# Fitting a nanobody to an acidic face of XisI

An acidic protein surface poses an awkward chemical problem. Its carboxylates are comfortable in water, and a binder that covers them has to make up for the water it displaces. The target here, the XisI protein from Cyanobacteriota, presented such a site: largely helical, with glutamates and aspartates lying among aliphatic side chains.

The target sequence was: MDSLERYKQIVMDLLNDYANIPIANEIDIHNEVLFDNTHNRYILLSLGWSKGQRIHHIVMHIDIIDGQVWIQANNTDRLIAEELVEIGIPAKDIVLGLQSPEVRPHTGYGDSHASQQHTPLSA

The starting binder, a nanobody (VHH), was: QLQLVESGGGLVQAGGSLRLSCTASGSTYAMGWFRQGPGKEREFVAVILVSTGSAYYVDSVKGRFTISRDNAKNTLYLQMNSLKSEDTAVYYCAASVRVPGGFERYWGKGTRVTVSS

Structure prediction before any mutation:
Amino acid sequence: MDSLERYKQIVMDLLNDYANIPIANEIDIHNEVLFDNTHNRYILLSLGWSKGQRIHHIVMHIDIIDGQVWIQANNTDRLIAEELVEIGIPAKDIVLGLQSPEVRPHTGYGDSHASQQHTPLSA
Amino acid sequence: QLQLVESGGGLVQAGGSLRLSCTASGSTYAMGWFRQGPGKEREFVAVILVSTGSAYYVDSVKGRFTISRDNAKNTLYLQMNSLKSEDTAVYYCAASVRVPGGFERYWGKGTRVTVSS
């Protein structure tokens, strides 16, 4: 419980820092953050128009669920999970949501707390 | 190889203040403090991102401790105010360095802080 507010601030700062990076060669495209601190859902979007085409897609999507930071999407070249470890979030509190449940125990990061209360991956 | 040299530990009365310093021999991505109290595991205290100056604290020290960095000197500080007996620990400076394929973590030797009531 005492880690939740720290994790929220780290995640919001991470997304805001990314959102402040200008998008080269695209004056009509910008980054926008959407923060839901009630349900702990944090999204960075890229949106606008390029050459007559609508741009609207998720750049990063991070949730905090049961005290764990879930990386649900990362469409950047940044090593977001590794950055979070170096900013003081233990690897066990990071879940690679963008990986299948079968892969997660082999990544060196955490598994969901609900999964950890069930059978181990032995089959 | 990054070297971290800590100083500033000592004996202080409860309610008092102490300032820890840690000098890094090179560039870092993040620097921070961990502590290990008697019979306890090492725990996170505070971290600062070098590029942005953003700082994060464990809840038990928030409002009492301030982490800061002098970029010109590559020196990390921890200002510890309103010290309590539970703050007694060996305090370790830590630094993270970006390398190809990830990060490397470096640790200082630690500096002892004793808070007497």

Every structure and binding outcome described here was computed, and nothing was measured. Residues are numbered sequentially along each chain, without an antibody numbering scheme. Each mutant carried a single change to the best design so far, which I will call the template.

## The binder's loops at the glutamate-rich helix

Given F103S, the mutant was expected to fall far short of the template in binding XisI. The binder's Phe103, in the CDR3 loop, had rested against the target's Glu82, Glu83 and Glu86, and with serine there the complex could not be modelled with confidence. Glutamate has a short hydrocarbon stem beneath its charge, and a phenyl ring could plausibly cover those stems where serine could not.

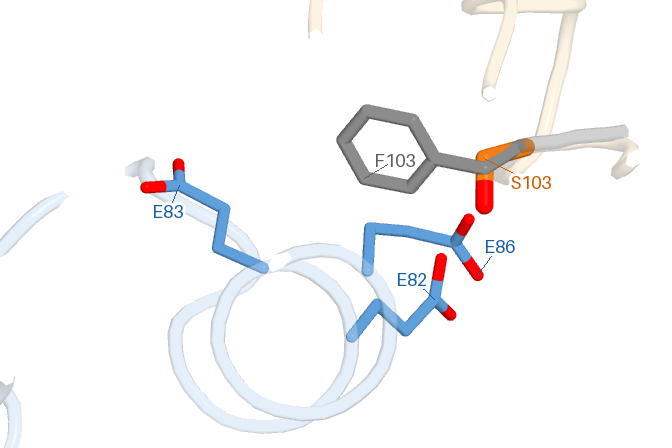
F103S laid onto the template's pose, with the old side chain in gray, the new one in orange and the target's Glu82, Glu83 and Glu86 in blue. Throughout, dashed lines are the polar contacts of just the one model drawn; the text goes by what most predictions agree on, which may be fewer bonds.

With Y29R installed, the nanobody was predicted to be a far inferior binder. Tyr29, in CDR1, had hydrogen-bonded to the target's Glu83 and leaned on Glu86. Arginine might seem a natural partner for those acids, yet this mutant had no reliable placement. A flexible, charged chain was apparently a poor substitute for a ring.

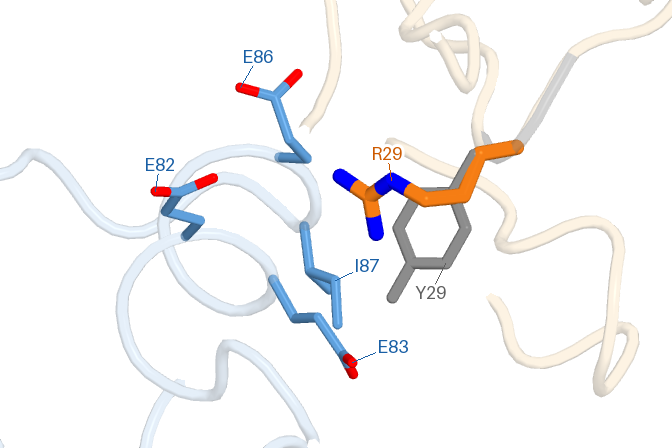
Y29R laid onto the template's pose, beside the target's Glu82, Glu83, Glu86 and Ile87.

For R105L, the prediction was a large regression from the template. Arg105, near the end of CDR3, had formed a salt bridge with the target's Glu86 and a hydrogen bond to the backbone of Val85. Leucine's side chain could supply neither, which may be why no convincing complex emerged.

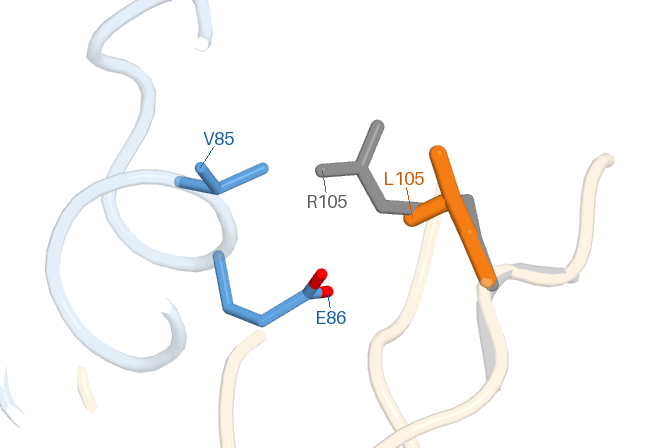
R105L laid onto the template's pose, beside the target's Val85 and Glu86.

Once L49D was in the sequence, predicted affinity was lower. The binder's Leu49, in CDR2, had sat against the target's Ile87, one hydrocarbon on another, and the mutant's binding geometry was uncertain. Pressing a carboxylate onto isoleucine would probably cost it water and offer nothing in return. The starting design remained the template.

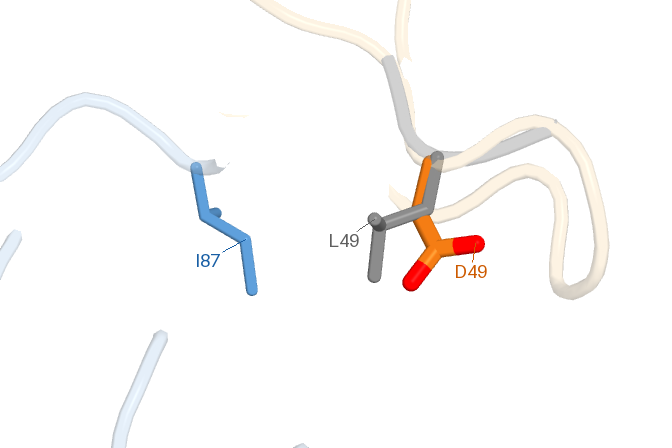
L49D laid onto the template's pose, beside the target's Ile87.

Y29W, applied to this binder, yielded much tighter predicted binding. Tyrosine's hydrogen bond to the target's Glu83 disappeared, but tryptophan lay across Glu83, Glu86 and Ile87. Taken with the arginine mutant, this suggested that broad aromatic coverage mattered more here than a polar partner for the acid. The Trp29 mutant became the template.

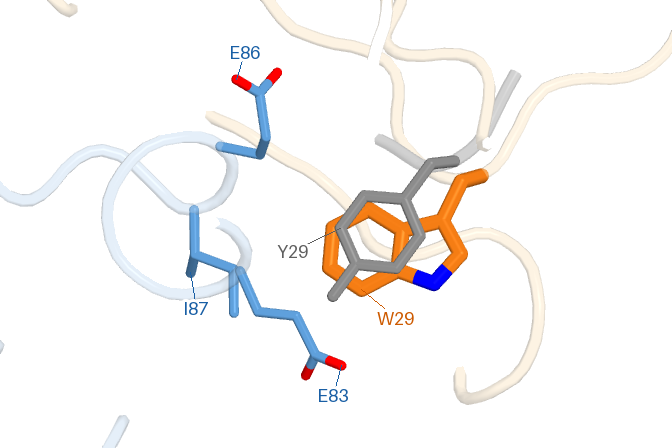
Y29W beside the target's Glu83, Glu86 and Ile87.

Under G101A, the modelled interaction was strongly disfavoured. Glycine and alanine alike only grazed the target's Leu79 and Glu82, so the local contacts did not explain the result. Farther off, the target's Arg6 lost its packing with the binder's Tyr56 and its hydrogen bond to the backbone of Tyr57. Glycine may have allowed a CDR3 conformation that helped seat the whole nanobody.

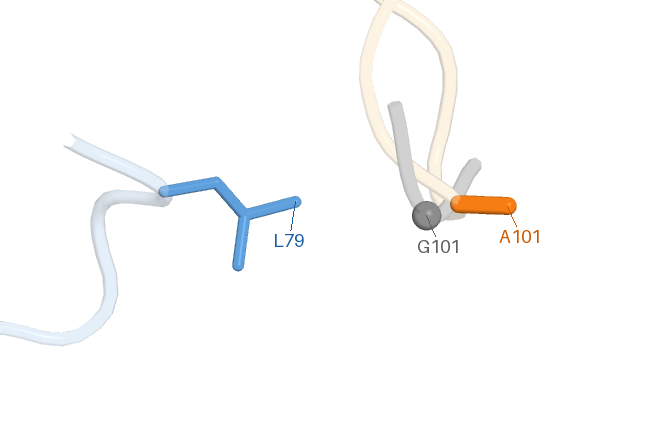
G101A beside the target's Leu79.

Given F103R, the mutant was expected to bind less well than the template. Arginine made salt bridges to the target's Glu82 and Glu86 and lay against both, but the ring's contact with Glu83 was gone and the nanobody shifted. Its Trp29 left the target's Glu86 and Ile87 for Leu14, and its Tyr56 came away from Arg6. New contacts, from the binder's Phe44 to Ile87 and from its Ser51 to Asp17, apparently did not compensate.

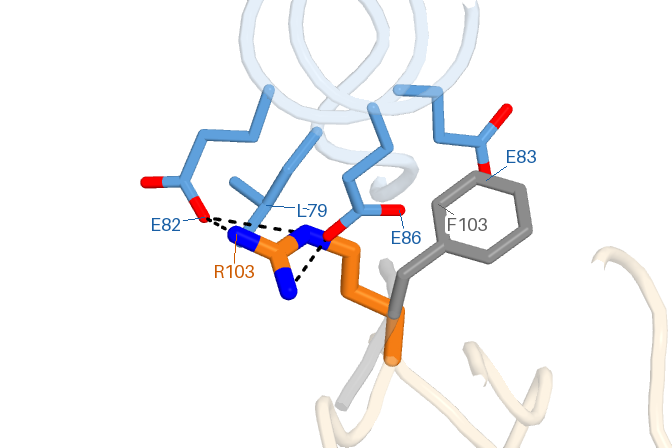
F103R, with the template laid onto the new pose, beside the target's Leu79, Glu82, Glu83 and Glu86.

With S96T installed, the nanobody was computed to be a much poorer binder. Ser96, at the base of CDR3, had nestled against the target's Glu86 and hydrogen-bonded to it. Threonine kept a hydroxyl, yet the mutant could not be positioned reliably. Its extra methyl may have crowded the site or turned the hydroxyl away. Serine stayed in the template.

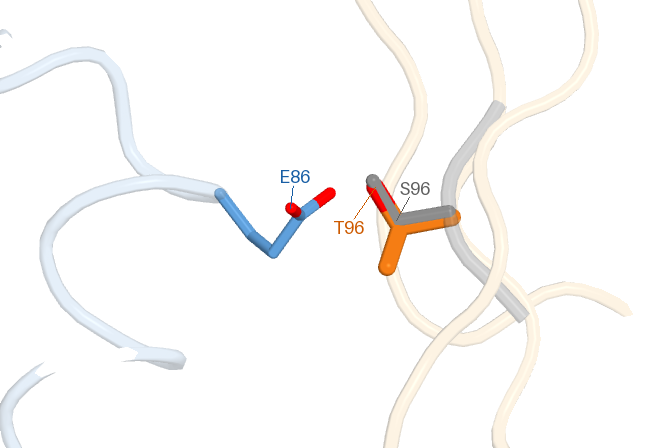
S96T laid onto the template's pose, beside the target's Glu86.

## The aspartate-bearing helix and its neighbour

For S54N, the prediction was an improvement on the template. Ser54, in CDR2, had only brushed the target's Asp13, whereas asparagine hydrogen-bonded to Asp17, presumably helped by its longer reach. Relative to the template, the binder also gained packing of Tyr56 on the target's Asp13 and the bond from Arg105 to the Val85 backbone. Asn54 was carried forward with Trp29.

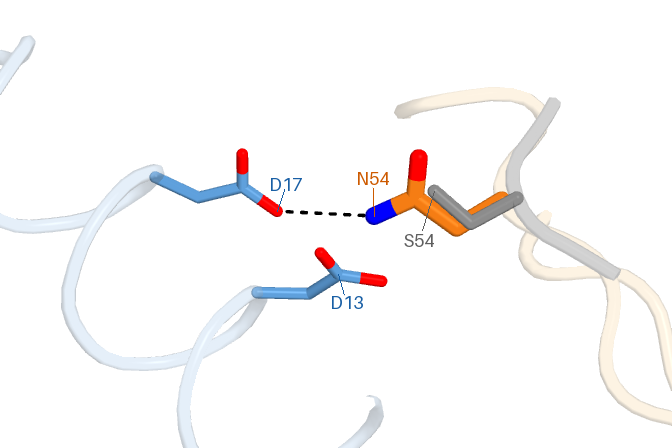
S54N beside the target's Asp13 and Asp17.

Once F103L was in the sequence, computed affinity was lower. Leucine still touched the target's Glu82, Glu83 and Glu86, and added a backbone hydrogen bond to Glu82. Elsewhere, the binder's Asn54 bonded to Asp13, and its Arg98 paired with Asp17 while coming close to the like charge of the target's Arg78. The binder's Phe44 and Tyr56 both left Arg6, and its Leu49 left Ile87. The cost therefore seemed to lie in how the rest of the interface settled.

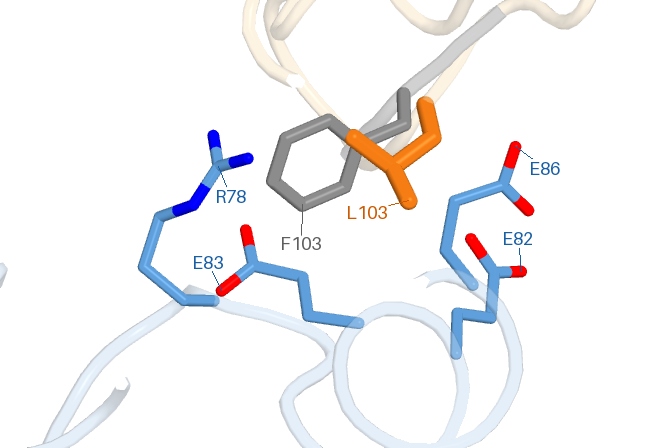
F103L, with the template laid onto the new pose, beside the target's Arg78, Glu82, Glu83 and Glu86.

R105H yielded a far looser binder in the prediction. Histidine touched the target's Glu86 and hydrogen-bonded to it, but arginine's salt bridge and its bond to the Val85 backbone were lost. The binder's Phe44 and Tyr56 again parted from Arg6. Being shorter and mostly neutral, histidine could probably do only part of arginine's job.

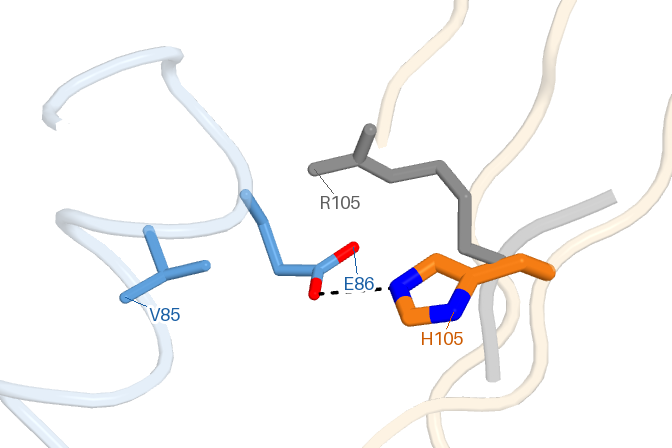
R105H beside the target's Val85 and Glu86.

Under Y56K, interaction with XisI was predicted to be heavily disfavoured. Tyr56, just beyond CDR2, had touched the target's Arg6, Gln9, Ile10 and Asp13 on one helix and Ile87 on the other, while hydrogen-bonding to Asp13. Lysine gave no trustworthy model of the complex. It could in principle pair with the aspartate, but probably lacked the breadth to span both helices.

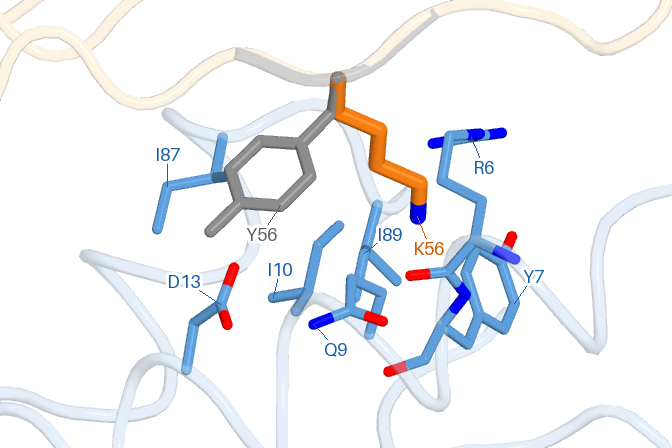
Y56K laid onto the template's pose, among target residues including Arg6, Gln9, Ile10, Asp13 and Ile87.

## The carboxylates across the site

Given R105S, the mutant was expected to fall well below the template in binding, and its placement on the target was unresolved. Serine was presumably too short to replace arginine's links to the target's Glu86 and the Val85 backbone. Like leucine and histidine, it lacked the combination of reach and positive charge.

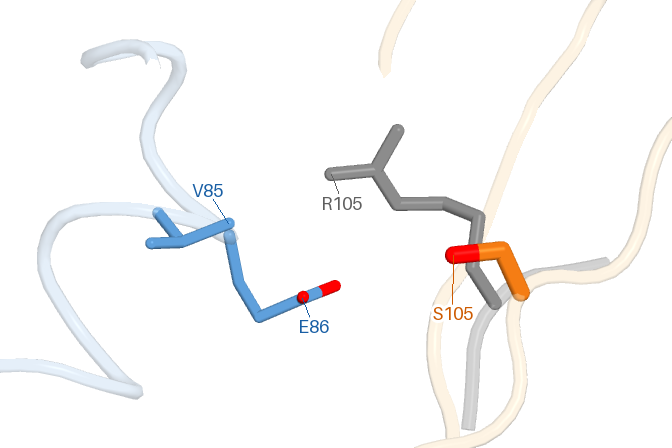
R105S laid onto the template's pose, beside the target's Val85 and Glu86.

With F103Y installed, the nanobody was predicted to be a far weaker binder. The change added only a hydroxyl to the ring that had covered the target's Glu82, Glu83 and Glu86, yet no dependable binding arrangement emerged. There may have been no room at the ring's tip, though there were no reliable contacts to confirm this.

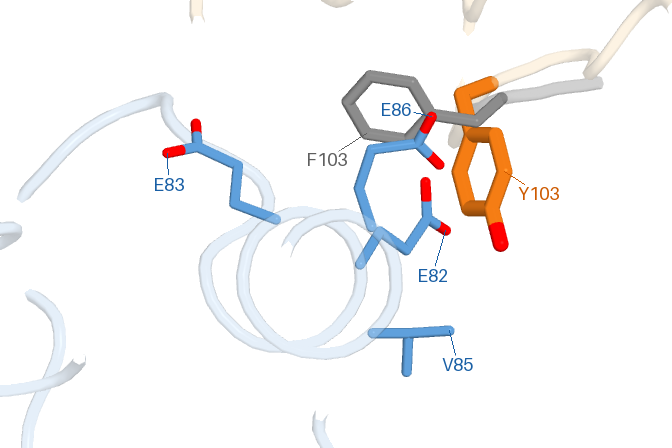
F103Y beside the target's Glu82, Glu83, Val85 and Glu86.

For N54R, the computed result was a regression from the template. Asparagine's hydrogen bond to the target's Asp17 gave way to salt bridges with Asp13 and Asp17, plus packing on Asp13, so the contacts alone did not explain the decline. Exposed salt bridges often repay little of the cost of desolvating and ordering a long side chain, and that may have applied here.

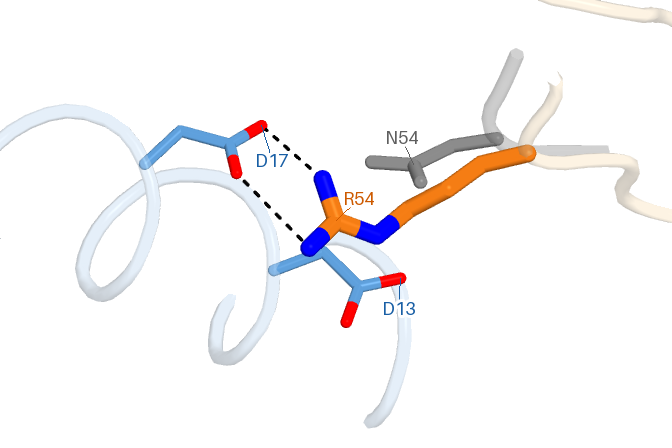
N54R beside the target's Asp13 and Asp17.

Once F103R was in the sequence, this time alongside Asn54, predicted affinity was much lower. Arginine again formed salt bridges to the target's Glu82 and Glu86, but of the ring's packing it kept only Glu82, and the nanobody moved. Its Trp29 left Glu86 and met Leu14 and Asp17, while its Asn54 bonded to Asp13. Its Phe44 lost Arg6, and its Tyr56 lost Ile87. On both templates, charge pairing here seemed to come at the expense of aromatic packing elsewhere.

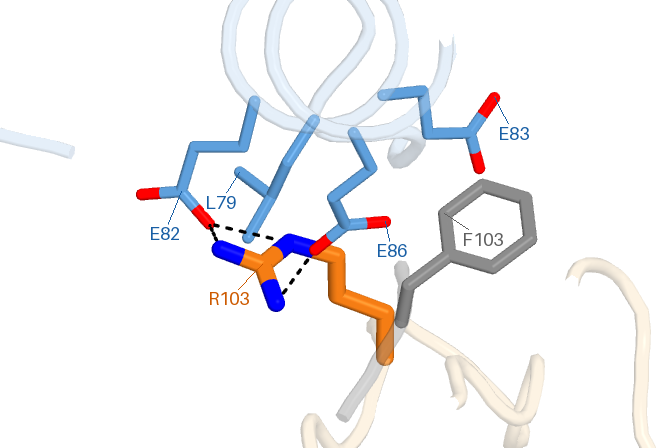
F103R, with the template laid onto the new pose, near the target's Leu79, Glu82, Glu83 and Glu86.

W29Q, applied to the template, yielded far looser modelled binding. The indole had covered the target's Glu83, Glu86 and Ile87, and with glutamine the nanobody had no well-defined position. As with arginine earlier, a flexible polar chain apparently could not stand in for an aromatic surface.

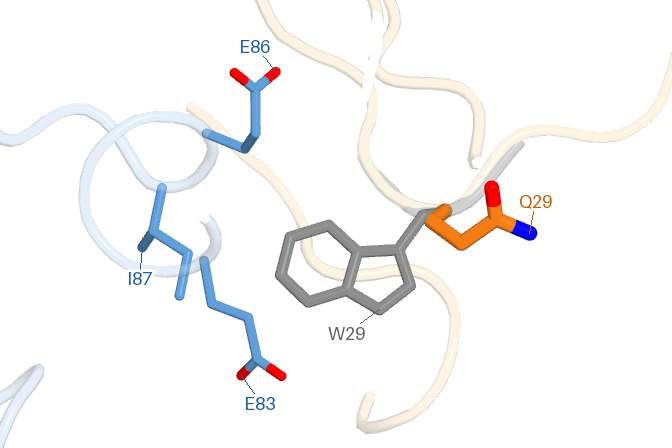
W29Q laid onto the template's pose, beside the target's Glu83, Glu86 and Ile87.

## The whole interface

The best design overall carried Y29W and S54N: QLQLVESGGGLVQAGGSLRLSCTASGSTWAMGWFRQGPGKEREFVAVILVSTGNAYYVDSVKGRFTISRDNAKNTLYLQMNSLKSEDTAVYYCAASVRVPGGFERYWGKGTRVTVSS

It was predicted to bind far better than the starting nanobody, although confidence in its modelled interface was only moderate.

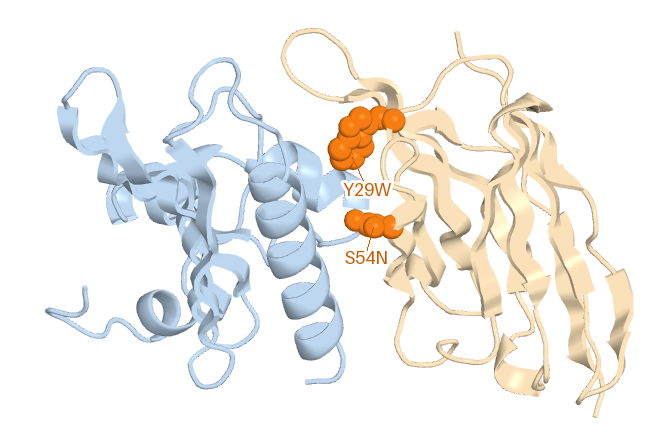
The whole final complex, with the target in pale blue, the binder in pale orange and the changed side chains, Trp29 and Asn54, as orange spheres.

For all the acidity of this site, the predictions favoured an interface carried by aromatic side chains. They preferred tryptophan at binder position 29, over the target's Glu83, Glu86 and Ile87, an unsubstituted phenyl ring at 103 against the glutamates, and tyrosine at 56 across both helices. Leucine at 49 gave Ile87 a hydrophobic partner. The binder's Phe44, Val47 and Asp59 also touched the target, and its Arg98 paired with Glu83, but these positions were never varied.

The favoured polar contacts were particular ones: arginine at 105 for the target's Glu86 and the Val85 backbone, a small serine at 96 for Glu86, and a neutral asparagine at 54 for Asp17. The predictions also favoured keeping glycine at 101. They argued against placing an acid beside Ile87, adding bulk at 96 or at the tip of the ring at 103, and trading any of the rings at 29, 56 and 103 for a positive charge simply because a carboxylate lay nearby.